The target is a carboxymuconolactone decarboxylase family protein from Pseudomonadota.

Target sequence: MESAQRMGEYLRYRSAIGTRLSEIAILVTAREWDQQVEWAIHAPIAERSGIEPGIVAAIAQRRKSPAMLVDEALVYDFCVELHRSKRVSDVTYANALALFGEKGVVDLMGINGYYTFLAMVMNAAQTPAPASTAAPLPE

Starting binder sequence: QSKVQQYIEFLLEKAENGEFSPADDFILAFFALADRLERDAEANGESEEQYQERFRQLYEAFKEVMEFFGGFDGDDFDYDSLANFWFQ

Predicted starting complex, target first:
Amino acid sequence: MESAQRMGEYLRYRSAIGTRLSEIAILVTAREWDQQVEWAIHAPIAERSGIEPGIVAAIAQRRKSPAMLVDEALVYDFCVELHRSKRVSDVTYANALALFGEKGVVDLMGINGYYTFLAMVMNAAQTPAPASTAAPLPE
Amino acid sequence: QSKVQQYIEFLLEKAENGEFSPADDFILAFFALADRLERDAEANGESEEQYQERFRQLYEAFKEVMEFFGGFDGDDFDYDSLANFWFQ
């Protein structure tokens, strides 16, 4: 089964993290890679999953919203640390482990890796951002 | 409107109505790069047959990446379905 099959199961079911927290990781990744298309698609999915629109707007501005629930704030911190510092602090890692267990921490890292790959492909392809009225990512 | 833009609009609708799946993101990335290859082929005056061969090669490469990531339920990354959308 090994790590590759575990990532495939994550991508289909998202069972250890859930849809709502997975969308936090996806939005942080899209923000960090300036990926307008992934943002436009996933912002409404995030809101449908139960994330407050003000939280989505804050992530677009590279801000941590004070309205985040405890689990949302934890996932946000994990993903932001991972992308920006290329590490995860001991406190944040321990908190993620307590919340999700070993499988969930691996799944969370898998989400960040998979959506980074997709962002790299689309950015290298120079796919135009949609002209939609969805809130595009600011510079 | 380019085929990749048509696909993006389709995915925006799926996202709004709750029908979006993880395979849709992967197909989008494939079509994004297919669009770039098409733009390059047009700029270089390549024949439709040359571009169709590049599209097939791109598909084979992405299929290997999909299998590396453990795949998806069912065969959502089917060549005939993707090519029928792209070349119609």

All structures and binding effects described here are computed, and would need testing by experiment.

## Mutant 1

G71→V/D73→N is predicted to destabilize the complex relative to the starting design, the first running best. Both positions lie in a binder loop. V71 gains contact with target Y114, while residue 73 makes no lasting contact in either form. The added contact does not explain the loss, though valine may restrict a loop that glycine leaves flexible.

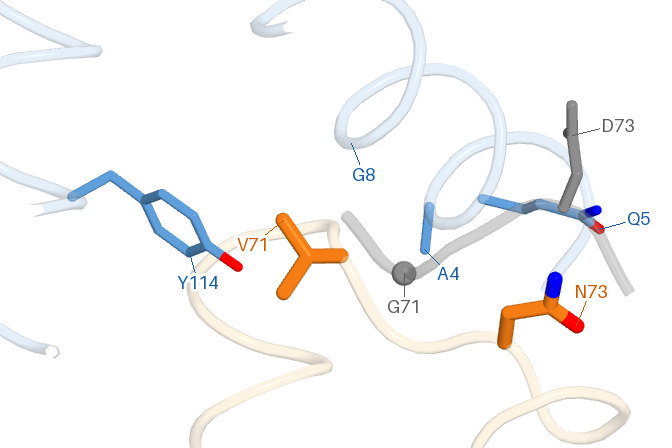
G71→V/D73→N near target G8 and Y114, with the old binder overlaid on the new pose; old side chains are gray, new ones orange and target residues blue. These views use one predicted model apiece and draw its polar contacts as dashes; the text goes by what most predictions agree on, which may be fewer bonds.

## Mutant 2

L12→T/F26→Y is predicted to destabilize the complex strongly. In binder helix 1, L12 covers target A40, I41 and P130, whereas the shorter, polar threonine only grazes I41. In helix 2, F26 rests against target Y114 and F117, but tyrosine only brushes Y114 and L118. Either loss of hydrophobic contact could contribute.

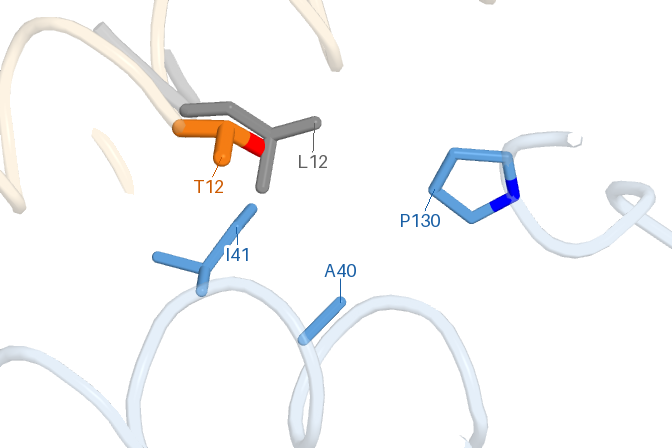
L12→T beside target A40, I41 and P130.

## Mutant 3

A15→V/N17→R leaves predicted stability essentially unchanged, so the running best stays. In helix 1, V15 keeps alanine's contact with target I45, trades I41 for P44 and adds a backbone hydrogen bond to R48. N17 only skims target R48, and arginine finds no lasting partner. The contacts shift with no apparent net gain.

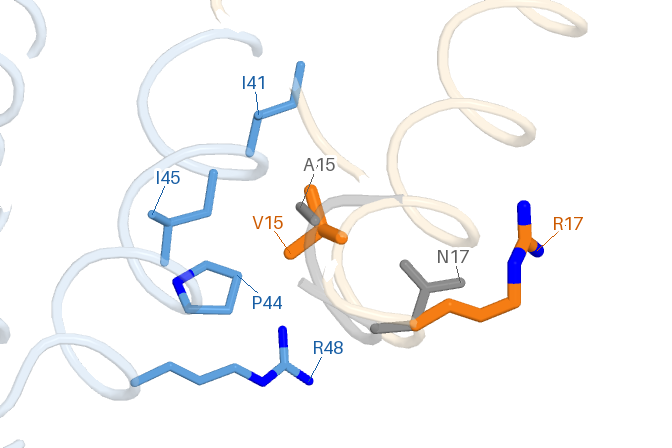
A15→V/N17→R near target I41, P44, I45 and R48.

## Mutant 4

R39→I/F72→M is predicted to be about neutral. Isoleucine cannot reproduce the hydrogen bond from binder R39, in helix 2, to the backbone of target A125, which suggests that this bond is dispensable. Loop residue 72 is only marginally in contact with target Y114, before and after.

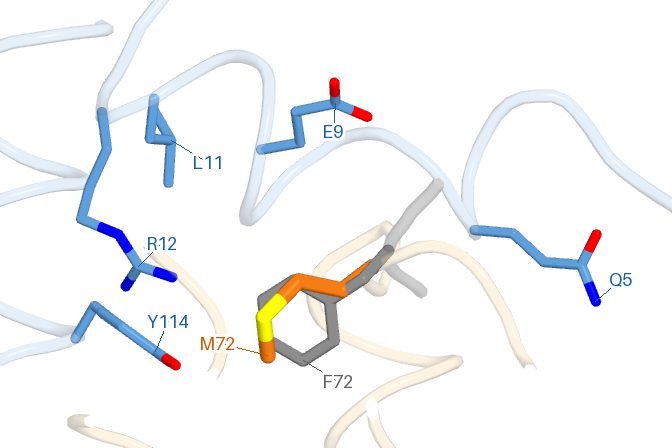
F72→M with target E9, L11, R12 and Y114.

## Mutant 5

With D25→F/A32→I, the complex is predicted to be greatly destabilized. The mutant cannot be placed reliably on the target, so its contacts are unknown. In the running best, helix 2 residue D25 hydrogen-bonds to target H42 and Y115, and A32 lies against target M122. Phenylalanine cannot make those bonds, and either larger side chain may crowd the interface.

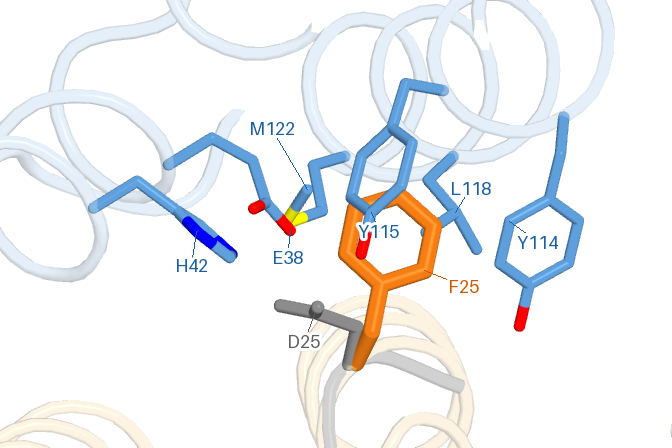
D25→F near target E38, H42, Y115 and L118, with the mutant overlaid on the earlier design's pose.

## Mutant 6

F20→N/F72→I is also predicted to destabilize the complex markedly. Binder loop residue F20 spans target I41, H42 and I45, but asparagine retains only I45. I72 loses an already faint contact with target Y114. Removing the broad nonpolar ring at 20 is the likelier cause, although the substitutions are not tested separately.

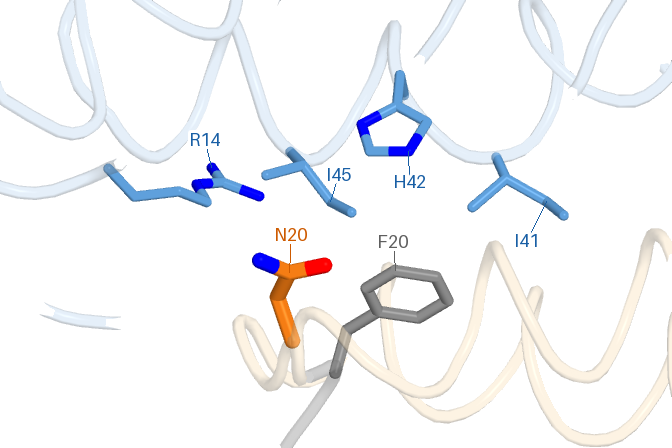
F20→N beside target I41, H42 and I45.

## Mutant 7

F26→Y/A29→P is predicted to destabilize the complex. Y26 again loses target F117 and only grazes Y114. P29 keeps alanine's contact with target V121 and adds L118. However, proline lacks the amide hydrogen needed for helical hydrogen bonding and may distort binder helix 2.

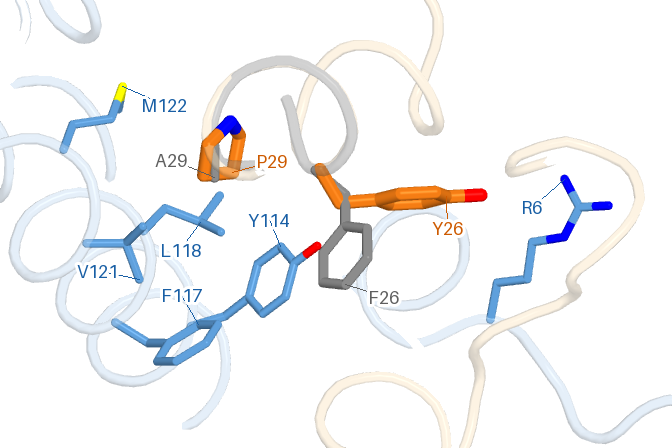
F26→Y/A29→P facing target Y114, F117, L118 and V121.

## Mutant 8

Predicted stability falls with R39→Q/F69→M. Q39 loses the bond to the target A125 backbone, a loss tolerated in mutant 4. In binder helix 3, F69 contacts target M7, Y114 and F117, and methionine gives up F117. This points tentatively to a need for the ring at 69 against an aromatic patch.

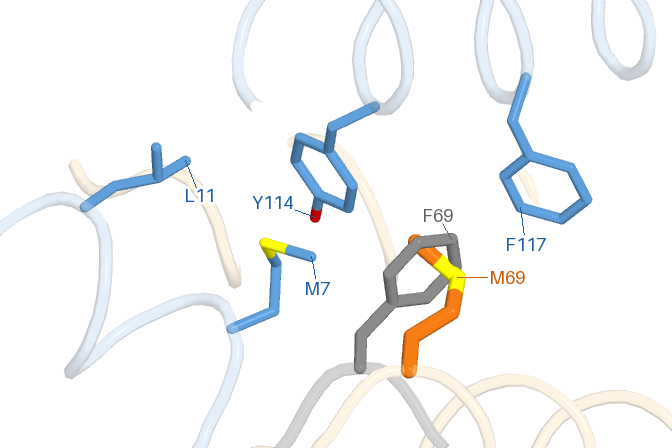
F69→M beside target M7, Y114 and F117.

## Mutant 9

A15→V/D25→K is predicted to destabilize the complex. V15 behaves as in the neutral mutant 3, which implicates K25. Lysine removes the like-charge pairing of binder D25 with target E38 and still hydrogen-bonds to target H42, but loses the bond to Y115. Keeping both bonds appears to matter more than relieving the repulsion.

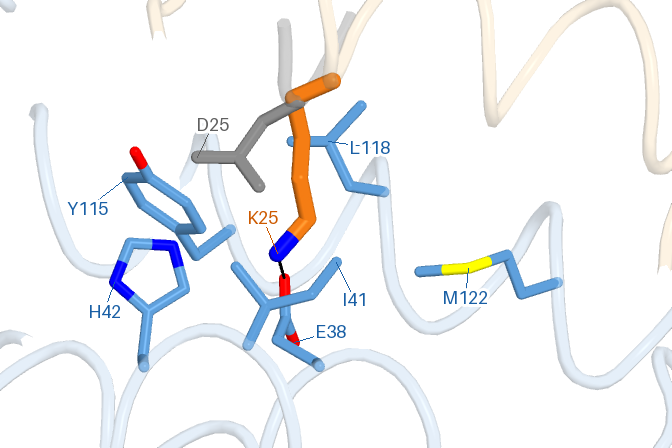
D25→K among target E38, H42, Y115 and L118.

## Mutant 10

Q5→E/D25→E has little predicted effect on stability. E25 preserves the hydrogen bonds to target H42 and Y115, although it loses contact with L118, so a longer carboxylate seems acceptable. In helix 1, E5 touches target P128 without the bond that Q5 makes to its backbone.

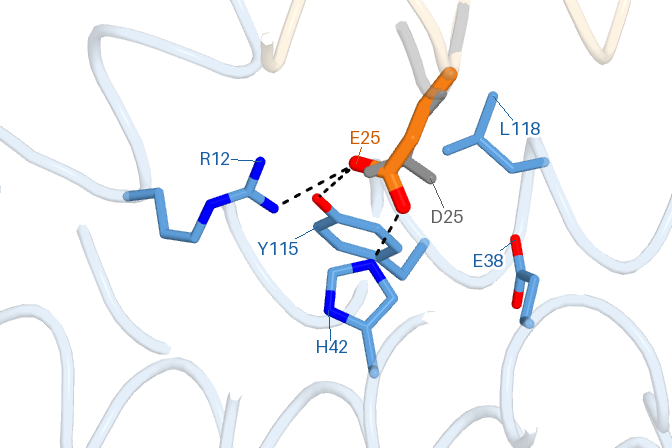
D25→E with target E38, H42, Y115 and L118.

## Mutant 11

L11→A/A32→S is predicted neither to stabilize nor to destabilize the complex appreciably. Shortening L11 in helix 1 removes most of its contact with target I41. S32 stays against target M122, and its hydroxyl allows a new hydrogen bond to target T127. Elsewhere, binder D25 loses its bond to target H42. Gains and losses may cancel.

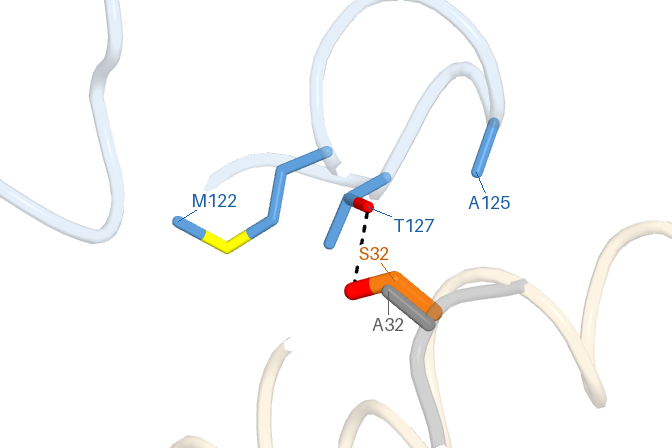
A32→S beside target M122, A125 and T127.

## Mutant 12

For D25→G/D73→E, the prediction is a large destabilization. Glycine loses the hydrogen bonds to target H42 and Y115, leaving a faint contact with L118, and may also loosen helix 2. Binder residue 73 still has no lasting target contact, making position 25 the more probable cause.

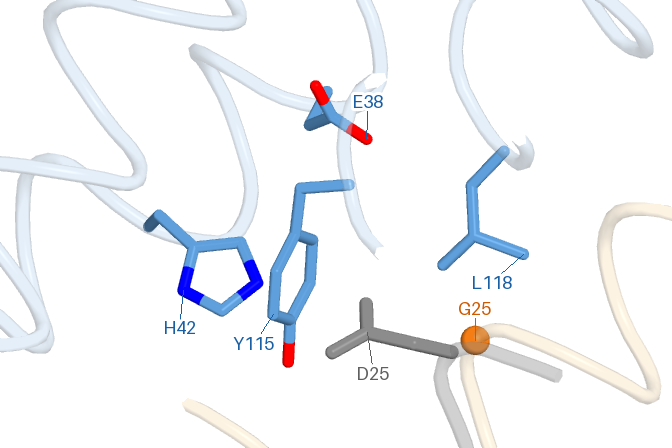
D25→G opposite target E38, H42, Y115 and L118.

## Mutant 13

F26→Y/G71→N leaves the complex about as stable as the running best in the prediction. Y26 again makes only glancing contacts, while N71 gains contact with target Y114. Unless N71 compensates, the losses in mutants 2 and 7 probably owe more to L12→T and A29→P than to tyrosine. The result also shows that position 71 need not be glycine.

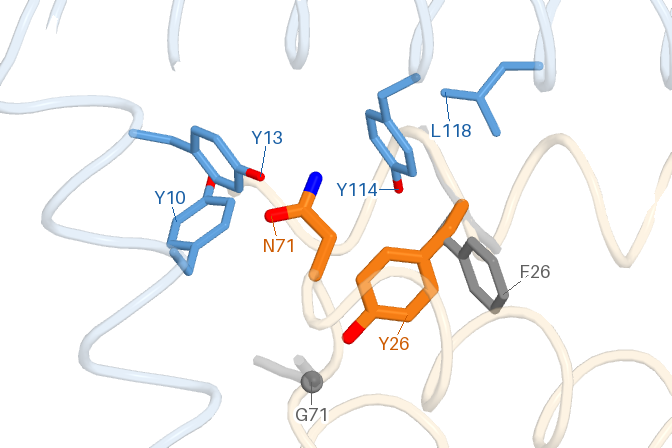
F26→Y/G71→N near target Y10, Y114 and L118, with the old binder overlaid on the new pose.

## Mutant 14

A29→S/A32→K is predicted to destabilize the complex severely. S29 touches target M122 as well as V121. K32 extends beyond target M122 to V37 and T127, with a backbone hydrogen bond to T127. The contacts broaden, but placing a hydroxyl and a long, charged side chain against this largely nonpolar surface may cost more than it gains.

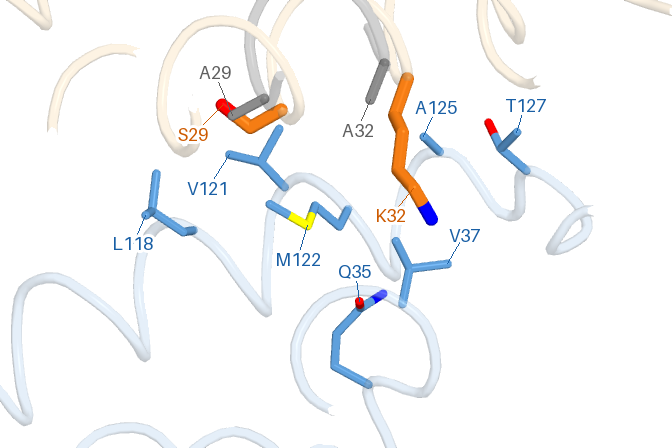
A29→S/A32→K with target V37, V121, M122 and T127.

## Mutant 15

F10→I/A32→S is predicted to stabilize the complex and becomes the running best, so both substitutions carry forward. S32 again keeps target M122 and hydrogen-bonds to T127, this time with binder L11 intact. Residue 10, in helix 1, has no lasting target contact in either form. The serine is a plausible source of the gain, but an indirect effect of I10 cannot be excluded.

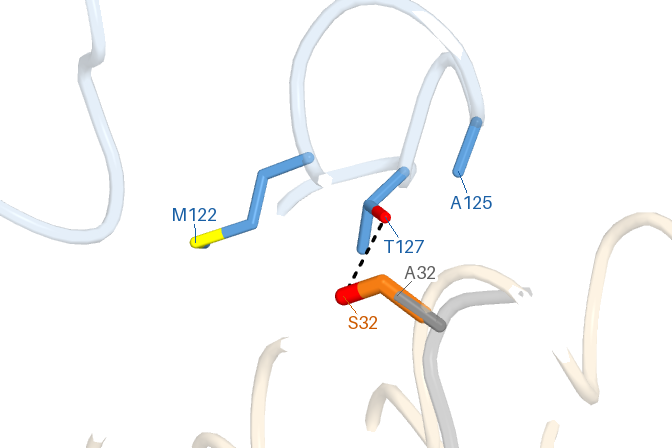
A32→S next to target M122, A125 and T127.

## Mutant 16

Against the new running best, L12→F/F20→L is predicted to destabilize the complex. F12 keeps target A40 and I41 and reaches P130, which L12 no longer touches in this background. L20 keeps target I41 and I45. These contacts do not explain the decline, though binder A15 separates from target I41, hinting at a poorer fit.

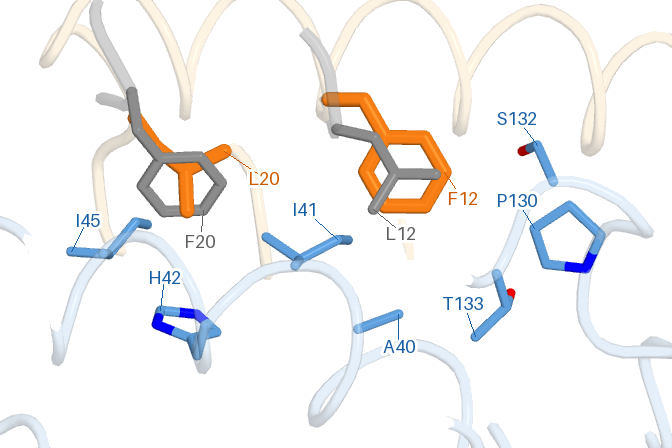
L12→F/F20→L around target A40, I41, I45 and P130.

## Mutant 17

A61→L/F72→P is predicted to stabilize the complex further, and both substitutions join the running best. Residue 61, in helix 3, has no lasting target contact before or after, and P72 only skims target M7 and Y114. Binder E9 gains a hydrogen bond to the backbone of target A131. The substituted residues' own contacts explain little. Leucine may improve internal packing, or proline may stiffen the loop.

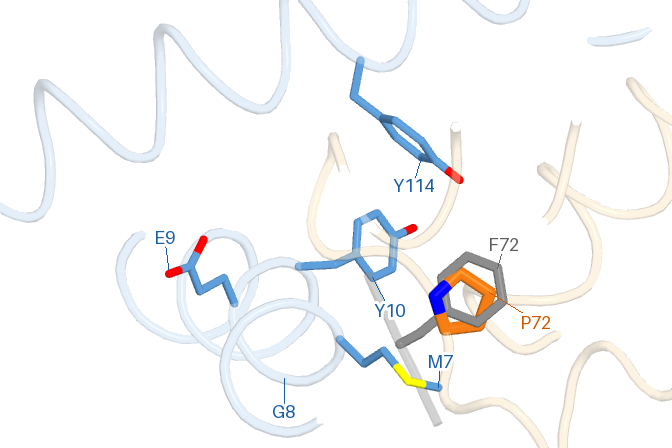
F72→P near target M7, Y10 and Y114.

## Mutant 18

A large predicted destabilization follows I8→Q/A15→M. In helix 1, Q8 keeps isoleucine's contacts with target V37 and P130 and bonds to the P128 backbone, but brings a polar amide to a nonpolar site. M15, like V15, trades target I41 for P44 and gains a backbone bond to R48. Binder L12 loses target A40 and binder E9 its bond to target A131, so either substitution may unseat the helix.

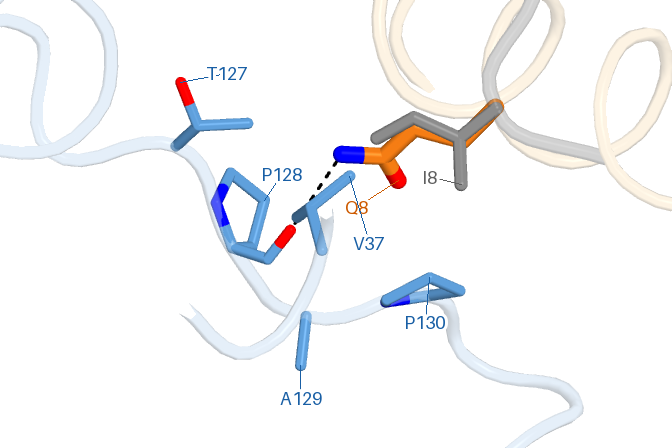
I8→Q among target V37, P128 and P130.

## Mutant 19

A15→Q/G70→A is predicted to destabilize the complex, leaving the running best in place. Q15 contacts target P44 and I45 and hydrogen-bonds to R48 and the I41 backbone, while binder F20 loses target H42. Loop residue 70 remains peripheral. The new bonds may not repay the cost of shielding an amide from water, or alanine may strain the loop.

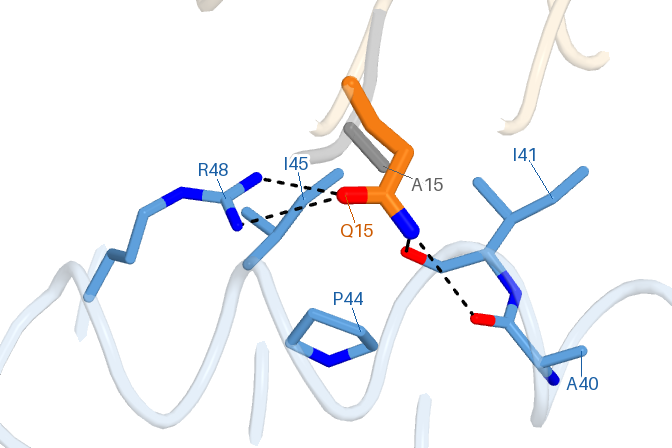
A15→Q beside target I41, P44, I45 and R48.

## Final design

The best design overall is mutant 17, which carries F10→I/A32→S/A61→L/F72→P. It is predicted to form a more stable complex than the starting design, and its interface is modelled with confidence.

Final binder sequence: QSKVQQYIEILLEKAENGEFSPADDFILAFFSLADRLERDAEANGESEEQYQERFRQLYELFKEVMEFFGGPDGDDFDYDSLANFWFQ

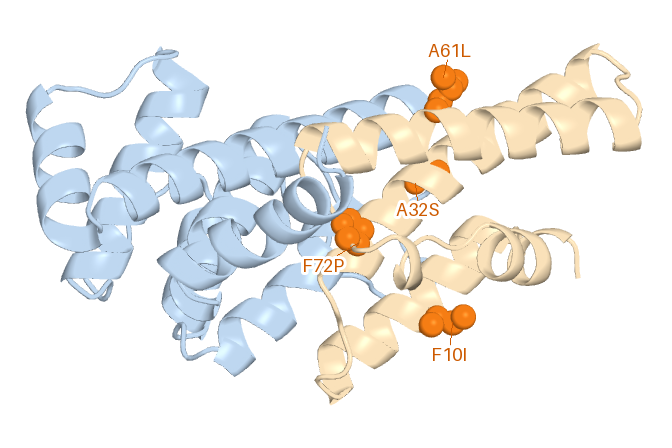
The final complex, with the target pale blue, the binder pale orange and the side chains that differ from the start as orange spheres.

The predictions favor a largely hydrophobic interface with a few well-placed polar groups, although the paired substitutions leave individual contributions uncertain. Binder I8, L12 and F20 supply nonpolar cover for target V37, A40, I41, I45 and P130. Binder A29, L33 and F62 meet target V121, while F26, V65 and the apparently important F69 ring cover target Y114 and F117.

Binder position 25 favors a carboxylate that bonds to target H42 and Y115, even with target E38 nearby. Small residues suit the close approaches: alanine or valine at 15, alanine at 29, and alanine or serine at 32, where serine can bond to target T127. Positions 10, 61 and 72 make little direct contact but are worth exploring.

The predictions argue against polar replacements at binder positions 8, 12 and 20, long side chains at 15, proline or serine at 29 and bulk at 32. Extra contacts or hydrogen bonds alone are a poor guide to predicted stability.